Student: One target phenylalanine sits on a strand with several binder side chains gathered around it. What are we looking at?

Tutor: An aldehyde-activating protein from Alphaproteobacteria, possibly just one domain of it, facing a nanobody. Every structure and outcome here is computed, and none is measured.

Student: The target sequence is: MLISGQCLCGAVHYRGETEPQFQVKCYCTDCRKSSAAGHAAMMGFAREAIAVSGEVKEFHSRADSGTEVARAFCPICGSGIYSKNAAMPHLIFLRASTLDNPDLFAPQIVVWAARAPSWDPVAKGIQAFSEGPPRG

The starting nanobody is: QVQLQESGGGLVQPGGSLRLSCIASGRTDILFGMGWFRQVPGKERTFVSGIVLIDDKTYYVNSVKGRFTISRDRAKNTVYLQMNSLKPEDTAVYYCAALNPLKMSYYWGQGTQVTVSS

This is the structural model for those sequences.
Amino acid sequence: MLISGQCLCGAVHYRGETEPQFQVKCYCTDCRKSSAAGHAAMMGFAREAIAVSGEVKEFHSRADSGTEVARAFCPICGSGIYSKNAAMPHLIFLRASTLDNPDLFAPQIVVWAARAPSWDPVAKGIQAFSEGPPRG
Amino acid sequence: QVQLQESGGGLVQPGGSLRLSCIASGRTDILFGMGWFRQVPGKERTFVSGIVLIDDKTYYVNSVKGRFTISRDRAKNTVYLQMNSLKPEDTAVYYCAALNPLKMSYYWGQGTQVTVSS
């Protein structure tokens, strides 16, 4: 499939011709805060199949699992573009909200569903996981 | 918790074939996908092939397309990697990986050595 998208101001854009390997809605707190919405809608692609153009700035943080996550955004307009998870080094996760055709996003699962705020409910008919696995 | 056990590695001549197996046990109901990575000493572990467990859709790194085939036996919670037309550059430790979508991370097996040399 042909994938393209850009930030609000157009300074950052991406493209690729590939299929997504992982399509997820995540309601965890980090995803809620970094998306400025109730959840993050993310499409995972092979990194080498996606060409990103323009200058991004990355915010680095550590997930509750201990994994380093880099979240890239346009420094001009603030749009979140992608994330990279050190535990999944072959994937880049594009923010579906930045797709030129947003209907290409077909979420396969919802994670951290129990954290969904009342104004952003989990849609019915998608496999949903309530929360992460118990801490060991 | 998920445990993964690989088998099927070994020494083979260039052009030969091997079949890797990976048996998953434990909380396998939480997994989104399974697949294979490989690692050459001194380098990072790199993606080889994967299969999505809900629809059996398969993925390959370009260097193995047409030579490697991933498949699974759903009843046995087992994933296979058929490796044909092996080349010396395929020499690596091969790791089975199972994707935990909640952690956005993998469970790993202990690895099986594949050596392609004359």
């Amino acid at each position: 499939m042909l994938i393209s998208g850009q930030c609000l101001c157009g300074a950052v854009h991406y493209r690729g011709e590939t299929e997504p390997q992982f399509q997820v809605k995540c309601y965890c707190t980090d995803c809620r805060k970094s998306s400025a919405a109730g959840h993050a809608a993310m499409m995972g692609f092979a990194r080498e199949a996606i060409a990103v153009s323009g200058e991004v700035k990355e915010f680095h943080s550590r997930a509750d699992s201990g994994t380093e996550v880099a979240r890239a955004f346009c420094p001009i307009c603030g749009s979140g573009i992608y994330s990279k998870n050190a535990a999944m080094p072959h994937l880049i996760f594009l923010r579906a909200s930045t797709l030129d055709n947003p209907d290409l996003f077909a979420p396969q699962i919802v994670v951290w569903a129990a954290r969904a705020p009342s104004w952003d409910p989990v849609a019915k008919g998608i496999q949903a996981f309530s929360e992460g696995p118990p801490r060991g | 918790q998920v445990q993964l056990q690989e088998s099927g590695g070994g020494l083979v001549q260039p052009g030969g074939s091997l079949r890797l197996s990976c048996i998953a046990s434990g909380r396998t109901d939480i997994l989104f996908g399974m697949g294979w990575f490989r690692q050459v000493p001194g380098k990072e572990r790199t993606f080889v092939s994967g299969i999505v467990l809900i629809d059996d859709k398969t993925y390959y790194v370009n260097s193995v397309k047409g030579r490697f085939t991933i498949s699974r036996d759903r009843a046995k919670n087992t994933v296979y990697l058929q490796m044909n037309s092996l080349k010396p550059e395929d020499t690596a430790v091969y790791y089975c990986a199972a994707l935990n979508p909640l952690k956005m991370s993998y469970y790993w097996g202990q690895g099986t050595q594949v050596t392609v040399s004359s």

How do they meet?

Tutor: Numbering runs sequentially along each chain, with no antibody scheme. That phenylalanine is target Phe22, touched by the binder's Phe32 in CDR1 and Leu99, Pro101 and Met104 in CDR3. CDR2 lies along target Glu19 to Gln21, while binder Leu102 reaches target Val111 and Phe129. Mutations are always in the binder, and each variant is built on and compared with the running best, initially this design.

Student: Determine whether binding rises after Tyr59Arg + Leu102Tyr.

Tutor: No, it is predicted to fall. Tyr59 originally hydrogen-bonds to the backbone of target Pro20, and Leu102 to target Trp112 through its own backbone. The variant cannot be placed reliably on the target, so there are no new contacts to explain the drop.

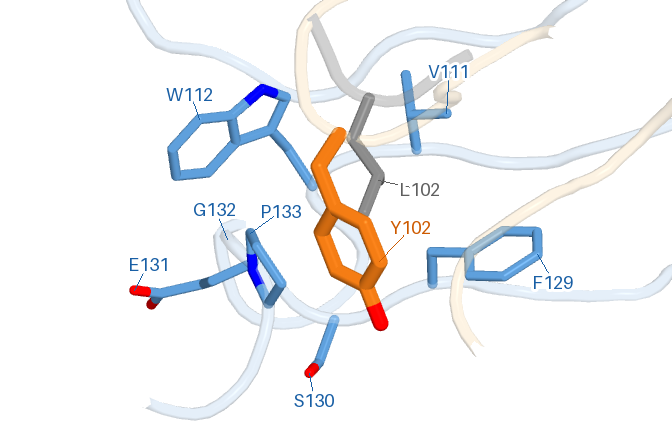
Leu102Tyr near target Val111, Trp112 and Phe129, with the old side chain gray, the new one orange and target residues blue. Throughout, dashed lines are the polar contacts of just the one model drawn; the text counts only contacts that most of the models share.

Student: What is your best estimate for Phe32Met + Leu99Val: stronger, weaker or unchanged?

Tutor: Much weaker, by this estimate. Both original side chains rest on target Phe22, with Phe32 also reaching target Gln108 and Ile109. No dependable arrangement emerges afterward. Losing a ring and shortening its neighbor may leave this hydrophobic patch poorly covered.

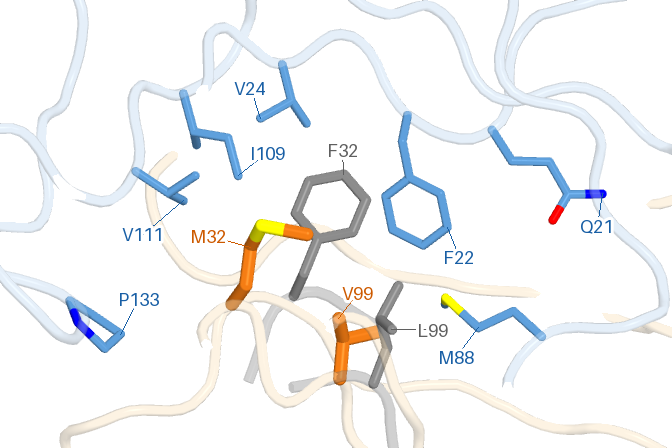
Phe32Met + Leu99Val beside target Phe22, Met88 and Ile109.

Student: Any binding penalty from Phe32Val + Leu102Met?

Tutor: Yes, a predicted penalty. Val32 keeps target Ile109 and finds Phe129, but lets go of Phe22 and Gln108. Met102 loses target Val111 and the backbone bond to Trp112, while picking up Pro133. Valine may be too small to replace the ring, though either mutation could contribute.

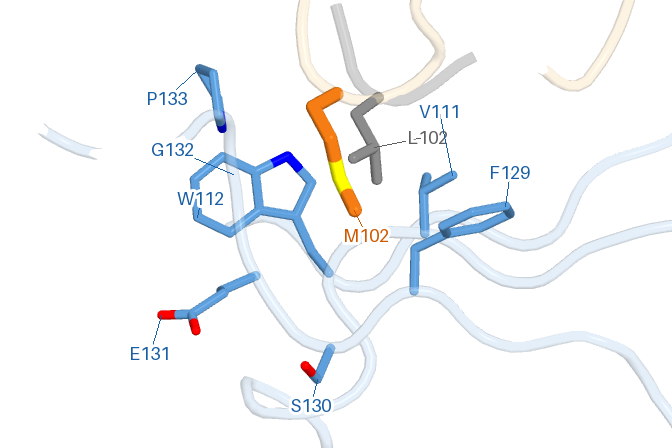
Leu102Met among target Val111, Phe129, Gly132 and Pro133.

Student: Does binding rise after Asp55Arg + Leu102Phe?

Tutor: No, it falls sharply in the prediction. Asp55 only grazes target Gln108 beforehand, whereas Leu102 is well surrounded. The variant has no trustworthy docking position, leaving it unclear whether the charge reversal or the rigid ring is responsible.

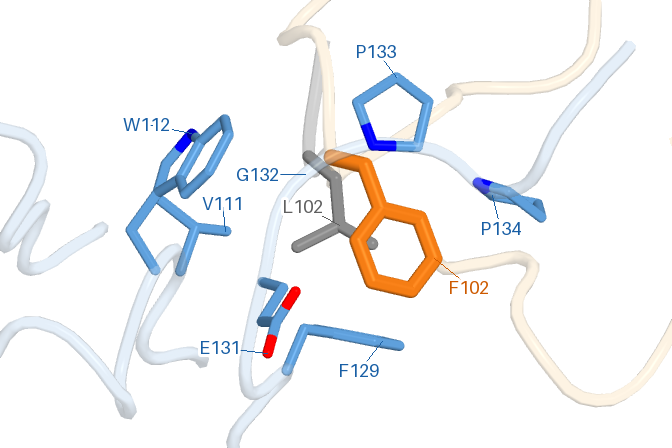
Leu102Phe with target Val111, Trp112 and Phe129.

Student: Would you estimate that Tyr59Phe + Leu102Met strengthens, weakens or preserves binding?

Tutor: Strengthens it greatly, by this estimate, and both mutations enter the running best. Phe59 gives up the hydrogen bond to target Pro20 but lies along Glu19, Pro20 and Gln21. Met102 keeps the backbone bond to target Trp112 and now nestles against that residue too. Dropping the hydroxyl may let the ring settle better, and flexible methionine may mold to its surroundings.

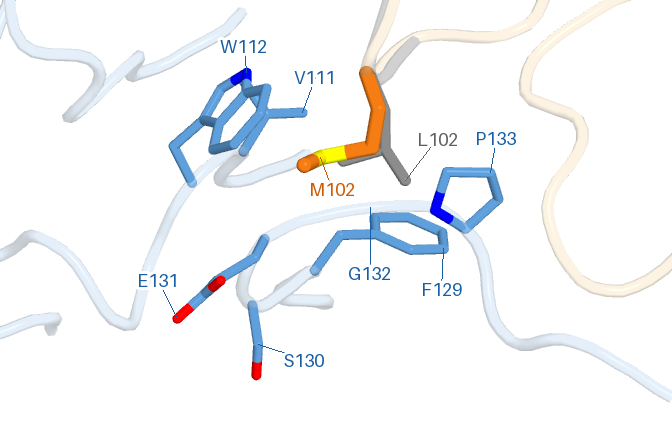
Leu102Met against target Val111, Trp112, Phe129 and Glu131.

Student: Is there a penalty for Val52Thr + Lys103Ser?

Tutor: Yes, the prediction shows one. Val52 brushes target Gln21 and Gln108, while Thr52 brushes only Gln21. Position 103 trades a faint touch on target Ser65 for contact with Pro133. Meanwhile binder Met102 loses both its packing and its backbone bond with target Trp112, suggesting that CDR3 shifts unfavorably.

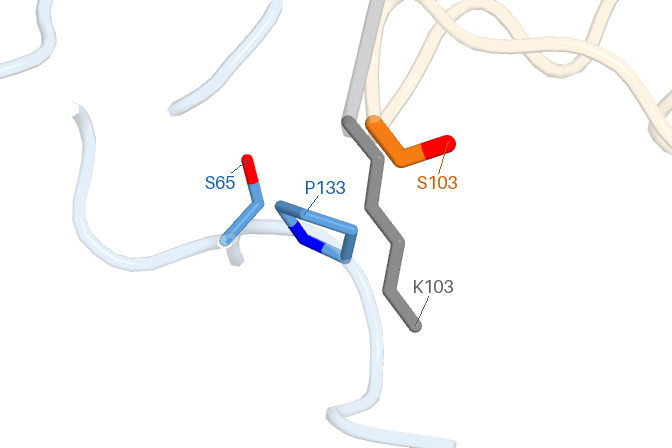
Lys103Ser with target Ser65 and Pro133.

Student: Determine whether binding rises after Arg27Tyr + Asp29Phe.

Tutor: No, it is expected to fall steeply. Neither residue at position 27 holds a lasting contact. Phe29 leans on target Phe129, which aspartate only skims, but binder Met102 loses target Val111. These small shifts in contact hardly explain so large a drop.

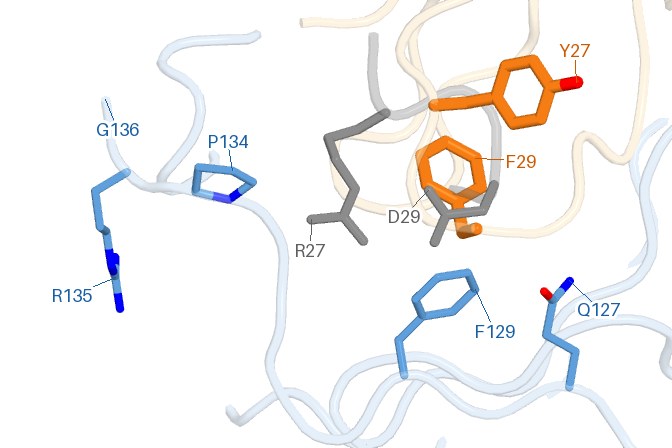
Arg27Tyr + Asp29Phe near target Gln127, Phe129 and Pro134.

Student: Your best estimate for Leu99Met + Pro101Ile?

Tutor: Weaker binding, by this estimate. Met99 keeps leucine's partners, target Phe22 and Met88. Ile101 exchanges target Phe22 for Val24, and binder Met104 also leaves Phe22, although binder Asp55 gains a hydrogen bond to target Gln108. Proline restricts the backbone, so it may help hold CDR3 in shape.

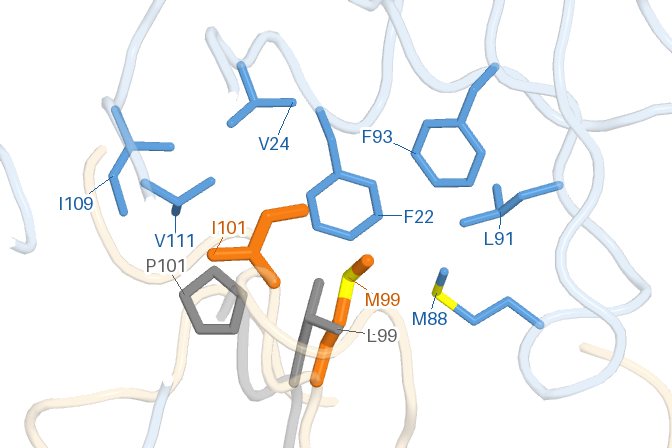
Leu99Met + Pro101Ile around target Phe22, Val24, Met88 and Val111.

Student: Any binding penalty from Phe32Leu + Leu99Val?

Tutor: Yes, a heavy predicted one. Leu32 retains only target Ile109, and Val99 keeps target Phe22 but no longer reaches Met88. Binder Pro101 also comes away from target Phe22 and Ile109. Both replacements are hydrophobic yet smaller, so they probably underfill the space.

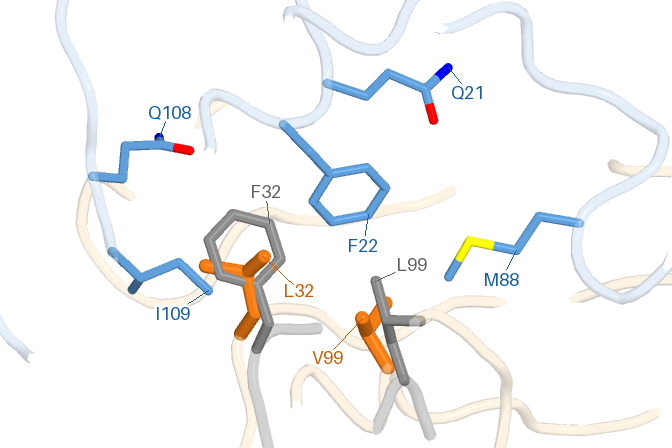
Phe32Leu + Leu99Val facing target Phe22, Met88 and Ile109.

Student: Does binding go up with Lys103Thr + Met104Tyr?

Tutor: No, computed binding goes down. Thr103 grazes target Ser65 just as lysine does. Tyr104 retains target Phe22 and Met88 but misses Phe93, which methionine reaches. A pliable chain may enter that hydrophobic space more easily than a stiff ring with a hydroxyl.

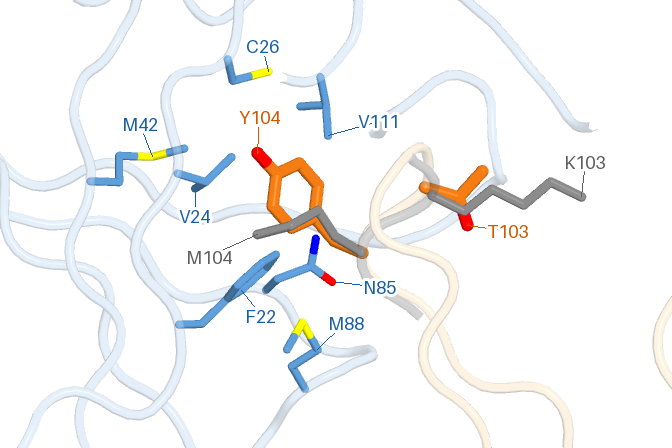
Lys103Thr + Met104Tyr with target Phe22, Asn85 and Met88.

Student: Stronger, weaker or unchanged with Phe59Tyr + Lys103Leu?

Tutor: Far weaker, by this estimate. Tyr59 restores the bond to the backbone of target Pro20 and loses the packing against Glu19. Leu103, like lysine, scarcely meets target Ser65. An added hydrogen bond need not help, because a hydroxyl must give up water to form it, though the leucine could also be costly.

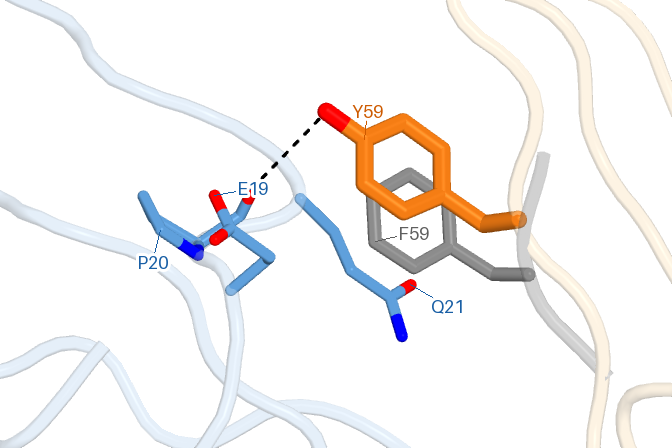
Phe59Tyr alongside target Glu19, Pro20 and Gln21.

Student: Do we pay a penalty for Lys57Ser + Leu99Ile?

Tutor: Yes, a large one in the prediction. Ser57 loses lysine's light touch on target Glu19. Ile99 keeps target Phe22 and Met88, but binder Pro101 slips off the former and binder Met104 off the latter. Removing a positive charge near the glutamate may matter, as may the looser CDR3 packing.

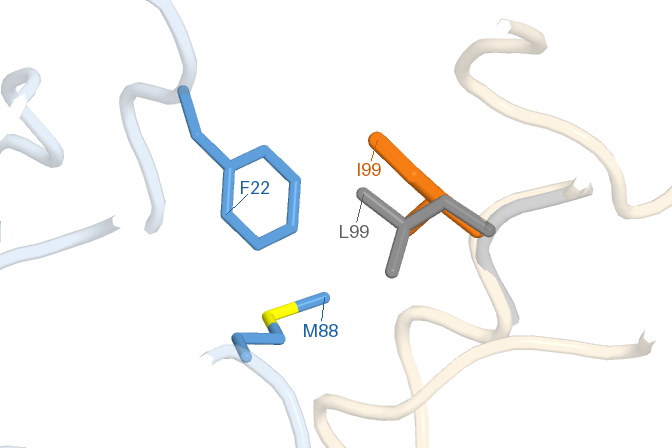
Leu99Ile next to target Phe22 and Met88.

Student: Determine whether binding rises after Phe59Tyr + Met102Val.

Tutor: No, it is predicted to fall a long way. Tyr59 again swaps packing on target Glu19 for the Pro20 bond. Val102 keeps all of methionine's partners and adds target Gly132, while binder Tyr106 loses its hydrogen bond to target His90. Suspicion grows around the tyrosine at 59, without isolating it.

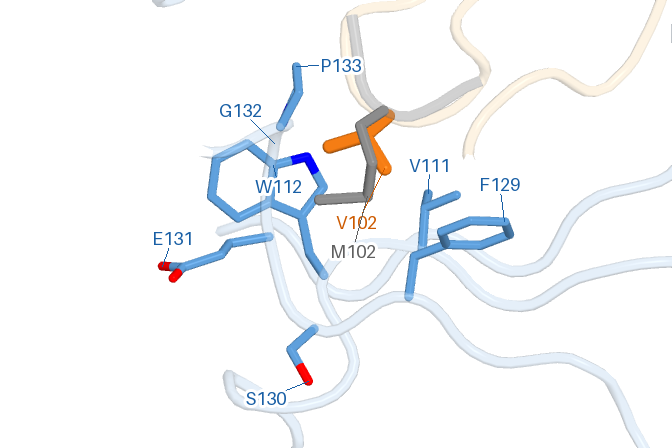
Met102Val among target Val111, Trp112, Phe129 and Gly132.

Student: How would you estimate Ile30Val + Met102Phe?

Tutor: It weakens binding greatly, by this estimate. The shorter Val30 hardly reaches target Phe129, on which isoleucine rests. Phe102 lies against target Phe129, Ser130 and Glu131, losing Val111 and Trp112, backbone bond included. Binder Pro101 also leaves target Phe22. The ring may be too bulky to sit where methionine does.

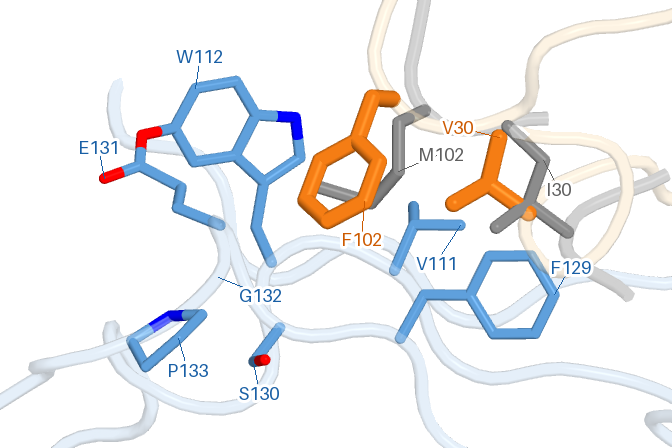
Ile30Val + Met102Phe near target Val111, Trp112, Phe129 and Ser130.

Student: Any penalty from Phe59Tyr + Leu99Phe?

Tutor: Yes, a severe predicted penalty. Beforehand, Phe59 covers target Glu19 to Gln21, and Leu99 spans target Phe22 and Met88. Afterward the position of the nanobody is too uncertain to read contacts from. A ring at 99 could crowd the patch, but the returning tyrosine is also a candidate.

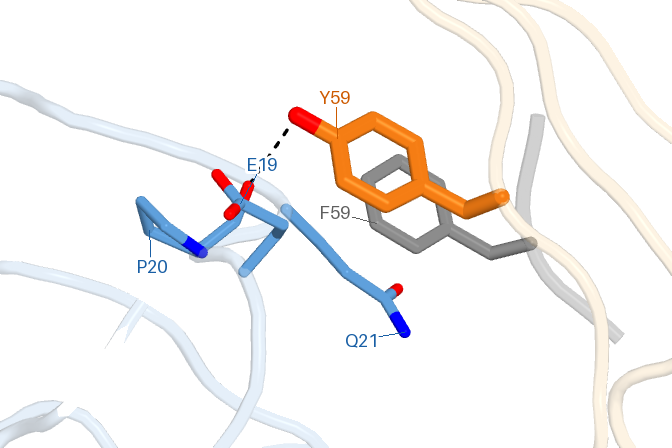
Phe59Tyr by target Glu19, Pro20 and Gln21.

Student: Does binding rise after Val52Asn + Asn100Asp?

Tutor: Yes, it is predicted to rise, and the running best takes both. Where valine merely brushes the target, Asn52 hydrogen-bonds to the Gln21 backbone and to Gln108. Binder Asp55 also bonds to target Gln108, though binder Pro101 and Met104 leave target Phe22. An amide can both donate and accept hydrogen bonds, which plausibly suits this polar spot. Position 100 has no stable contact either way, but could act indirectly.

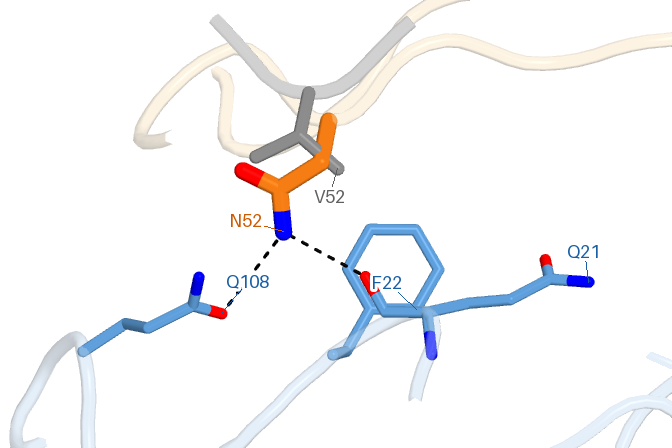
Val52Asn with target Gln21, Phe22 and Gln108.

Student: Does Gly33Asn + Leu99Ile strengthen, weaken or preserve binding?

Tutor: Strengthens it, by this estimate, so both are carried forward. Asn33 adds a faint touch on target Gln21 to glycine's on Phe22. Ile99 spans target Phe22 and Met88, where leucine now reaches only Phe22. Binder Met104 regains target Phe22 and binder Asp29 bonds to target Gln127, although binder Phe32 and Pro101 shed some contacts. Leu99Ile also appears in an earlier, much weaker variant, so its value may depend on the surrounding residues.

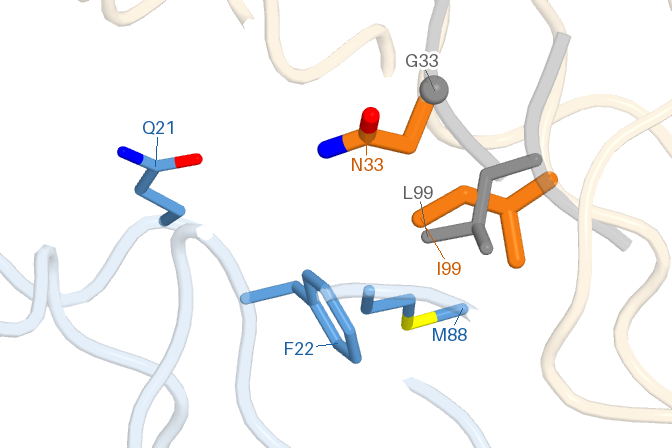
Gly33Asn + Leu99Ile beside target Gln21, Phe22 and Met88.

Student: Any binding penalty from Asp29Asn + Asn52Gly?

Tutor: Yes, a large predicted one. Asn29 keeps the backbone bond to target Gln127. Gly52, having no side chain, forfeits the bonds to target Gln21 and Gln108, and binder Ile54 loses Gln108 too. Binder Asn33 picks up a bond to the target Gln21 backbone, apparently without compensating. Losing Asn52 is the likelier cause.

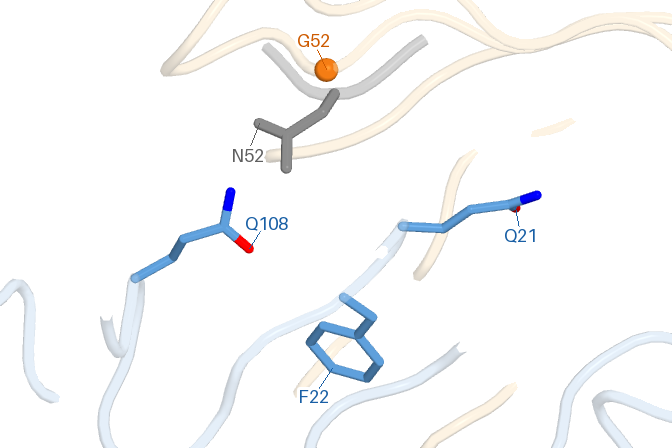
Asn52Gly near target Gln21, Phe22 and Gln108.

Student: Which design comes out best overall?

Tutor: The one carrying Gly33Asn + Val52Asn + Tyr59Phe + Leu99Ile + Asn100Asp + Leu102Met. It is predicted to bind far better than the start, with a confidently modelled interface.

Its sequence is: QVQLQESGGGLVQPGGSLRLSCIASGRTDILFNMGWFRQVPGKERTFVSGINLIDDKTFYVNSVKGRFTISRDRAKNTVYLQMNSLKPEDTAVYYCAAIDPMKMSYYWGQGTQVTVSS

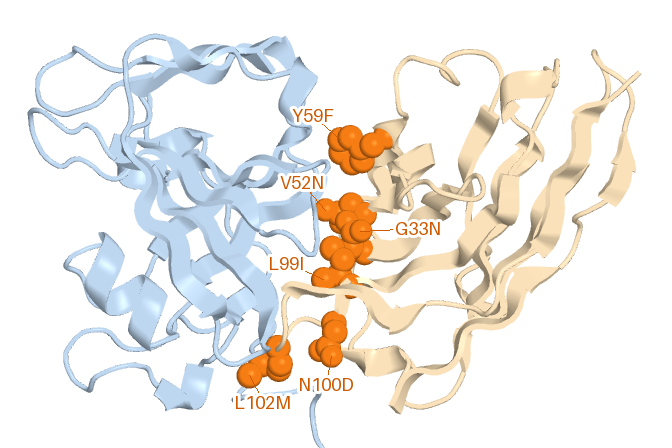
The final complex, with the target pale blue, the binder pale orange and side chains that differ from the start as orange spheres.

Student: So what does this target want from a binder?

Tutor: The predictions favor closely fitted hydrophobic side chains over target Phe22, Met88 and Ile109: binder Phe32, Ile99 or Leu99, and flexible Met104. Around target Phe129 they favor binder Ile30, Pro101 and Met102, while binder Phe37, Phe47 and Tyr106 cover target His90.

On the polar side, they favor binder Asn52 linking target Gln21 and Gln108, with Asp55 also bonding to Gln108. Binder Lys57 forms a salt bridge with target Glu19, and Phe59 lays a plain ring along target Glu19 to Gln21.

They disfavor shrinking binder position 32, valine at 99, aromatic rings at 99, 102 or 104, glycine at 52 and a return to tyrosine at 59. Since the mutations come in pairs, each of these preferences is an inference, firmest where it recurs with different partners.